Student: The target is a glutaredoxin domain-containing protein from Fungi incertae sedis: MPVKKLLLDLIQKNSTMVFSKSYCPFCNTAKKALSQHKYDFKALELDLEPNGDKIQAQLQALTGQTTVPNIFINQKHIGGCDALLKKLSLENV

The starting nanobody, numbered sequentially, is: EVQLVESGGGLVQAGESLRLSCAASGSLSFISVMGWYRQPPGKQREGVAAIINSGNKNYAESVKGRFAISKANAKNTVYLQMNSLRPEDTAVYYCKVRDSYDIYWGQGTQVTVSS

Modelled complex:
């Protein structure tokens, strides 16, 4: 399966999709914030994927974002940890 | 171990201003979000304003242009300047702080706006 198709399928199939690295503190902060606000999310740990570097390159091509976490909610690119925290900042916990 | 102390609430007339302060103390780690929520009488708590460590700010639509959030990092203190107050701004205002491990809430300060 082409990396681009896999990427787009993950975004389409999941209401919240997090492209992450398992060791990244900002990624863990983003996941904790999503859980605290009762979001169902899926995470793909790019550092643990055989094609992680290719997936991250496709994310950059699609979104312009080079960093993790790289977050999609309802198929819309939200951005990274800062953008997520801003989006959630006025929601009830 | 972490304490949030709000101040600056009170009774004011419509159109007047108040400034709320919230000082955070204790064993806090890296603070990523500071903000204000309010609970109007008989209603659910709602978000009012937040400031992210990056300096980005977020406001509820009902307060945009009237309220301003700011912070003093050296004091772990967040402020809410509330201008052009209206009776519907009447609520208990709660400070919120998110650090690396948890979310903390203050005890609340009453703001009452009479017509």
């Amino acid at each position: 399966m082409p990396v681009k198709k896999l990427l787009l399928d993950l975004i389409q199939k999941n209401s919240t999709m997090v492209f992450s690295k398992s060791y990244c503190p900002f990624c863990n902060t983003a996941k904790k914030a999503l859980s605290q606000h009762k979001y169902d999310f899926k995470a793909l740990e790019l550092d643990l994927e055989p094609n992680g570097d290719k997936i991250q390159a496709q994310l950059q091509a699609l979104t312009g974002q080079t960093t993790v976490p790289n977050i999609f909610i309802n198929q819309k690119h939200i951005g990274g940890c800062d953008a997520l925290l801003k989006k959630l900042s006025l929601e009830n916990v | 171990e972490v304490q949030l102390v709000e101040s600056g609430g009170g009774l004011v007339q419509a159109g007047e201003s108040l400034r709320l302060s919230c000082a955070a103390s204790g064993s806090l780690s890296f603070i990523s979000v500071m903000g204000w929520y309010r609970q109007p009488p008989g209603k659910q708590r709602e978000g009012v304003a937040a400031i992210i460590n990056s300096g980005n700010k977020n406001y509820a639509e009902s307060v945009k242009g009237r309220f301003a959030i700011s912070k003093a990092n050296a004091k772990n203190t967040v402020y809410l300047q509330m201008n052009s107050l209206r009776p519907e701004d009447t609520a208990v205002y709660y400070c919120k702080v998110r650090d690396s491990y948890d979310i903390y809430w203050g005890q609340g300060t009453q703001v009452t706006v009479s017509s």

Tutor: All structures and effects here come from computation, not experiment.

Student: How does changing N to D at binder position 58 compare with the starting baseline in affinity?

Tutor: It is predicted to fall far short. In CDR2, N58 hydrogen-bonds to the target's S89 and K86 backbone and rests against K86 and L90. Aspartate has no amide hydrogen to donate, which may explain why no reliable pose emerges.

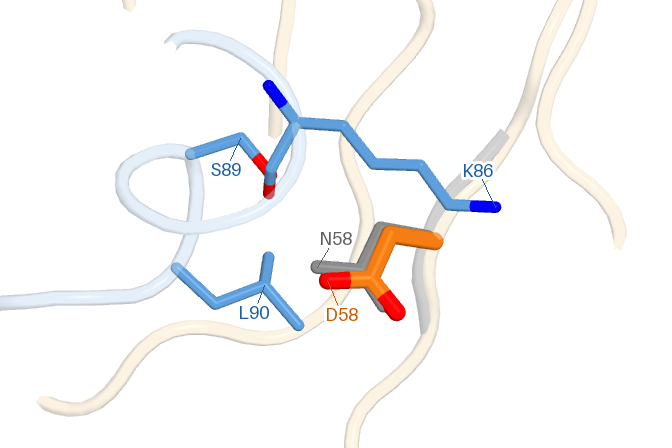
N to D at 58, overlaid on the baseline pose, with the old side chain gray, the new orange, and target K86, S89 and L90 blue. Each close-up shows one of several predicted models, with close polar atoms joined by dashes; some don't hold up in repeat predictions, and the text doesn't count them.

Student: If the baseline acquires N to H at position 58, which way does binding move?

Tutor: Sharply downward, most likely, with no dependable pose. Histidine can donate hydrogen bonds, but its ring probably fits this spot poorly.

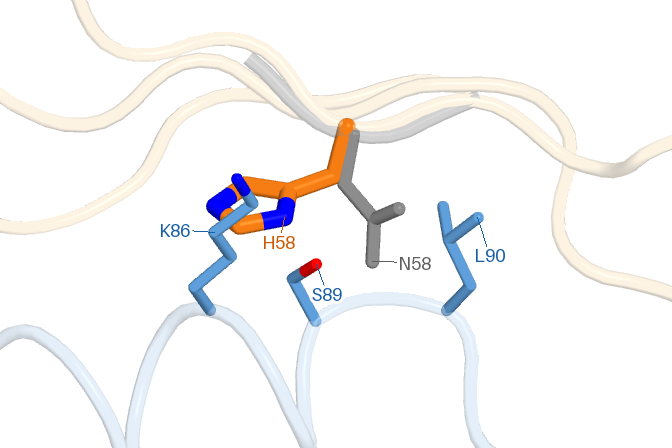
N to H at 58, overlaid near target K86, S89 and L90.

Student: Does V to M at position 33 make a weaker binder?

Tutor: Yes, predicted weaker. V33 in CDR1 sits against the target's L85, whereas the longer methionine only grazes S89. The binder's I52 gains contact with target D82, but its R98 loses target A33.

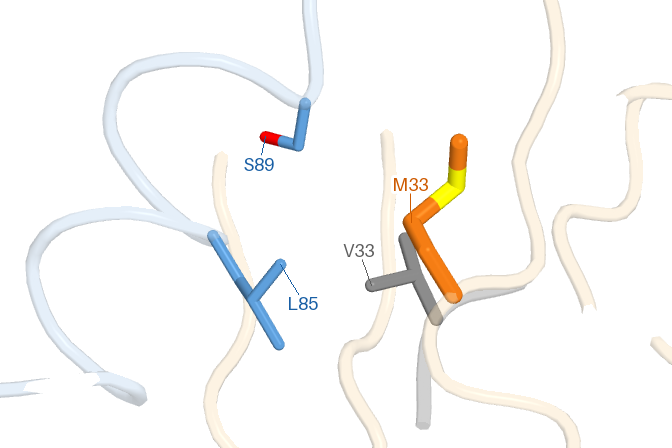
V to M at 33, with target L85 and S89.

Student: Is the variant with S to F at position 54 and R to Y at position 98 the better binder?

Tutor: No, it is predicted far worse, without a convincing pose. S54 in CDR2 hydrogen-bonds to the target's D82, which phenylalanine's side chain cannot do. R98 in CDR3 touches target A33 and hydrogen-bonds to Q36. Either change could be responsible.

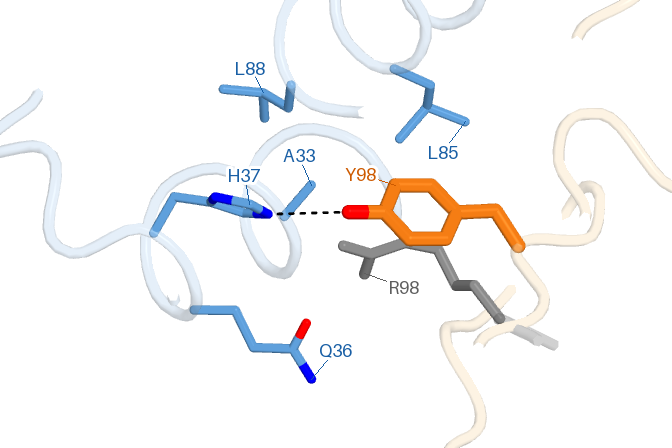
R to Y at 98, with target A33, Q36, H37, L85 and L88.

Student: Suppose we introduce V to P at position 33. What happens?

Tutor: Binding would probably weaken greatly, and the pose becomes uncertain. Proline may distort the backbone that presents valine to the target's L85.

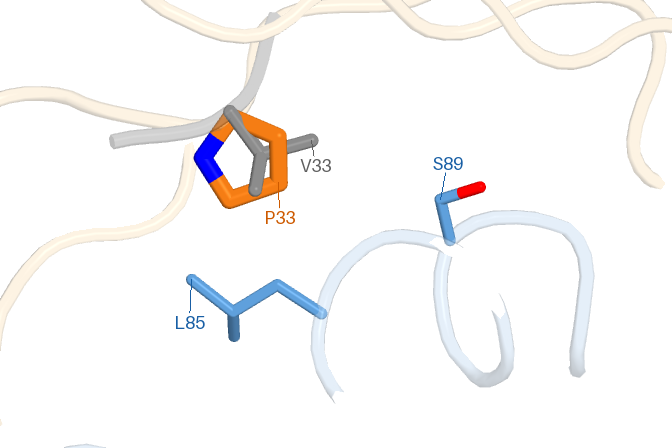
V to P at 33, overlaid near target L85 and S89.

Student: With A to E at position 50, does the binder hold on more tightly?

Tutor: Seemingly not; its predicted grip loosens drastically, leaving no trustworthy pose. A50 in CDR2 lies against the target's S89, probably with little room for a long, charged side chain.

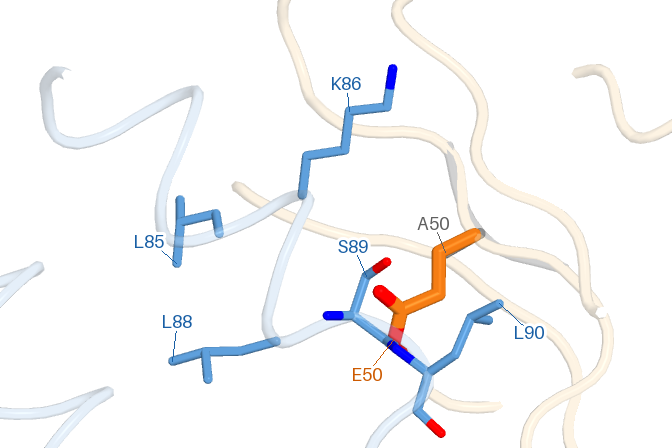
A to E at 50, overlaid near target L85, K86, L88, S89 and L90.

Student: How does Y to D at position 59 compare in affinity?

Tutor: It is predicted to match the baseline closely, so Y59 stays. Either residue at this CDR2 position merely brushes the target's L90.

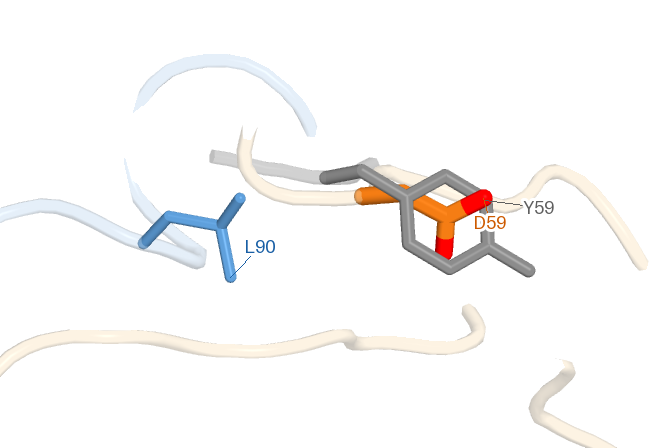
Y to D at 59, with target L90.

Student: Which way would S to D at position 100 move binding?

Tutor: Upward, most likely, and this becomes the baseline. S100 in CDR3 hardly reaches the target's K32. Aspartate hydrogen-bonds to target T29 and, through its own backbone, to K32, plausibly anchoring the loop to that helix.

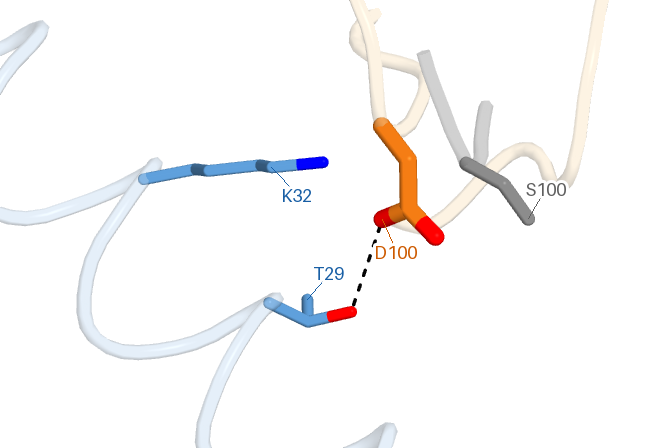
S to D at 100, with target T29 and K32.

Student: Does K to Y at position 57 weaken binding?

Tutor: No, predicted binding is essentially unchanged, and K57 stays. Both residues only skim the target's K86, so this CDR2 side chain seems to contribute little.

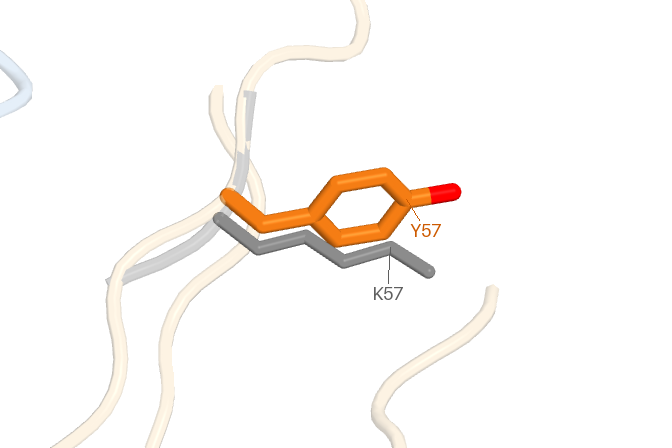
K to Y at 57, with no target residue close enough to draw.

Student: Is the variant with N to Q at position 58 predicted to bind better?

Tutor: No, far worse, with no credible pose. Glutamine keeps the amide but adds a carbon. Alongside aspartate and histidine, this suggests that bonding to the target's K86 backbone and S89 needs both asparagine's chemistry and its length.

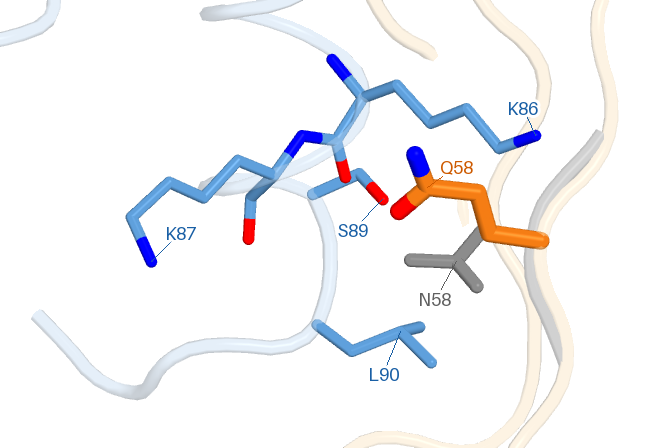
N to Q at 58, overlaid near target K86, K87, S89 and L90.

Student: Suppose we make I to S at position 52. What follows?

Tutor: Binding would probably weaken severely, and no pose is well supported. I52 in CDR2 nestles against the target's D82, L85 and K86, a surface that small, polar serine presumably cannot cover.

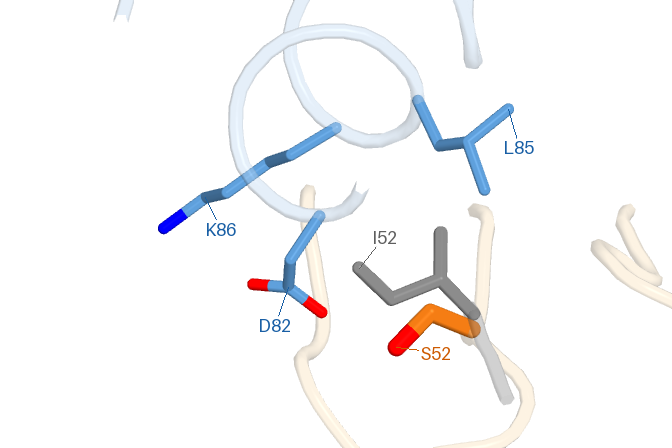
I to S at 52, overlaid near target D82, L85 and K86.

Student: Does N to Y at position 53 give a tighter hold?

Tutor: Seemingly yes, much tighter in the prediction, making this the baseline. N53 in CDR2 has no lasting target contact. Tyrosine lies against the target's F26, C81, D82 and L85 and hydrogen-bonds to the D82 backbone, so it appears to fill an unused, largely hydrophobic patch. The binder's F30 also gains target F26 and T29, and D100 settles against T29, though W105 loses target V93.

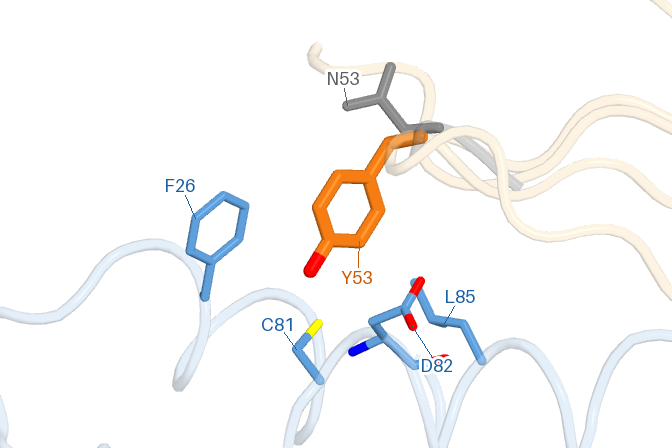
N to Y at 53, with target F26, C81, D82 and L85.

Student: How does Y to D at position 101 compare with this baseline?

Tutor: Its predicted affinity falls far short, with no reliable pose. Y101 in CDR3 only grazes the target's Q36, so the contacts don't explain this.

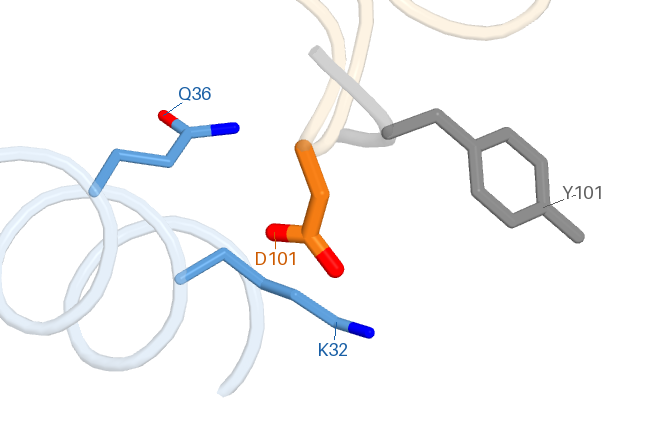
Y to D at 101, overlaid near target K32 and Q36.

Student: With R to F at position 98 and D to S at position 100, which way does binding move?

Tutor: Upward, most likely, and both changes enter the baseline. Phenylalanine gives up arginine's hydrogen bonds to the target's Q36 and H37, keeps A33 and adds K32 and L85, whose nonpolar parts plausibly suit a ring. Serine preserves the hydrogen bond to target T29. The binder's Y101 gains contacts with K32 and Q36, while F30 loses F26 and T29. Neither change can take the credit alone.

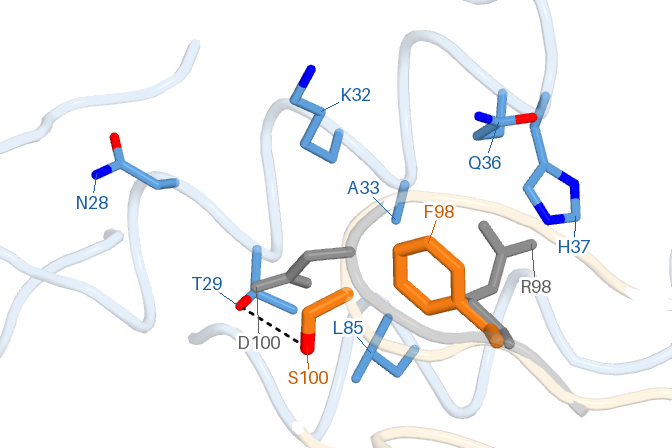
R to F at 98 and D to S at 100, with target T29, K32, A33, Q36, H37 and L85.

Student: Does S to V at position 100 make a weaker binder?

Tutor: Yes, predicted much weaker. Valine cannot replace serine's hydrogen bond to the target's T29 and only brushes T29 and K32. A polar group seems important here.

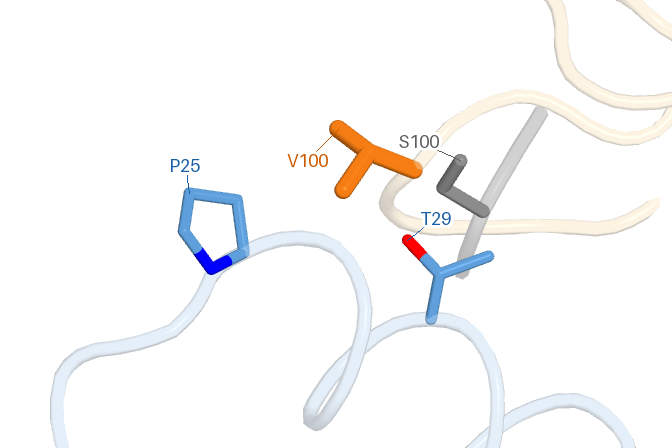
S to V at 100, with target P25 and T29.

Student: Is the variant with F to Y at position 98 and S to D at position 100 the better binder?

Tutor: No, predicted worse. Tyrosine loses phenylalanine's close fit against the target's K32, A33 and L85, just skimming A33 and Q36. Aspartate still hydrogen-bonds to T29 and adds a backbone bond to K32. A poorly accommodated tyrosine hydroxyl is a plausible cause, but the changes aren't separated.

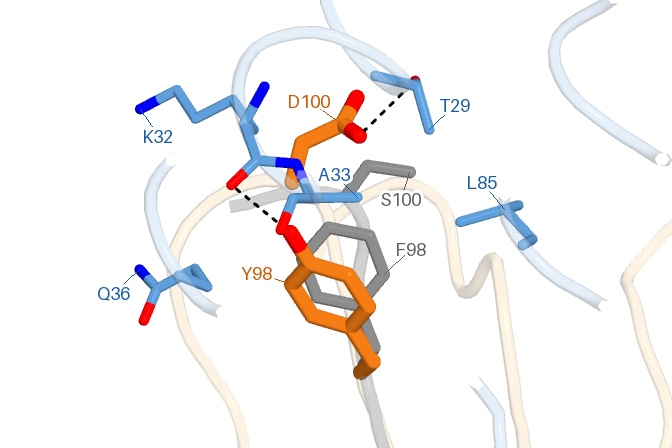
F to Y at 98 and S to D at 100, with target T29, K32, A33, Q36 and L85.

Student: Which design is best overall?

Tutor: The one with N to Y at 53 and R to F at 98, with position 100 back to serine. It is predicted to bind far better than the start: EVQLVESGGGLVQAGESLRLSCAASGSLSFISVMGWYRQPPGKQREGVAAIIYSGNKNYAESVKGRFAISKANAKNTVYLQMNSLRPEDTAVYYCKVFDSYDIYWGQGTQVTVSS

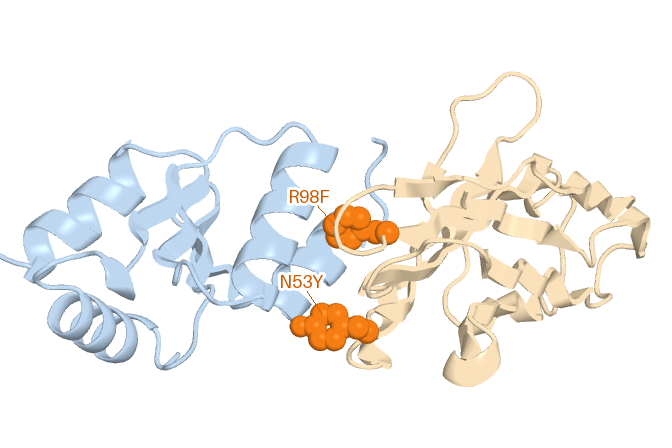
The final complex, with target pale blue, binder pale orange and side chains differing from the start as orange spheres.

Student: What does this target want from a binder?

Tutor: The predictions favor hydrophobic cover around the target's L85, from the binder's compact V33, branched I52 and aromatic Y53 and F98, with Y53 also reaching target F26. They favor short polar partners nearby: the binder's N58 for the K86 backbone and S89, S54 and N56 for D82, and serine or aspartate at 100 for T29. Framework Y37 and R45 meet the target's S89 to N92 stretch, though they go untested.

They favor keeping A50 small and retaining Y101, while 57 and 59 look tolerant. They disfavor methionine or proline at 33, glutamate at 50, serine at 52, aspartate, histidine or glutamine at 58, valine at 100 and aspartate at 101. Tyrosine at 98 is suspect, but appears only alongside other changes.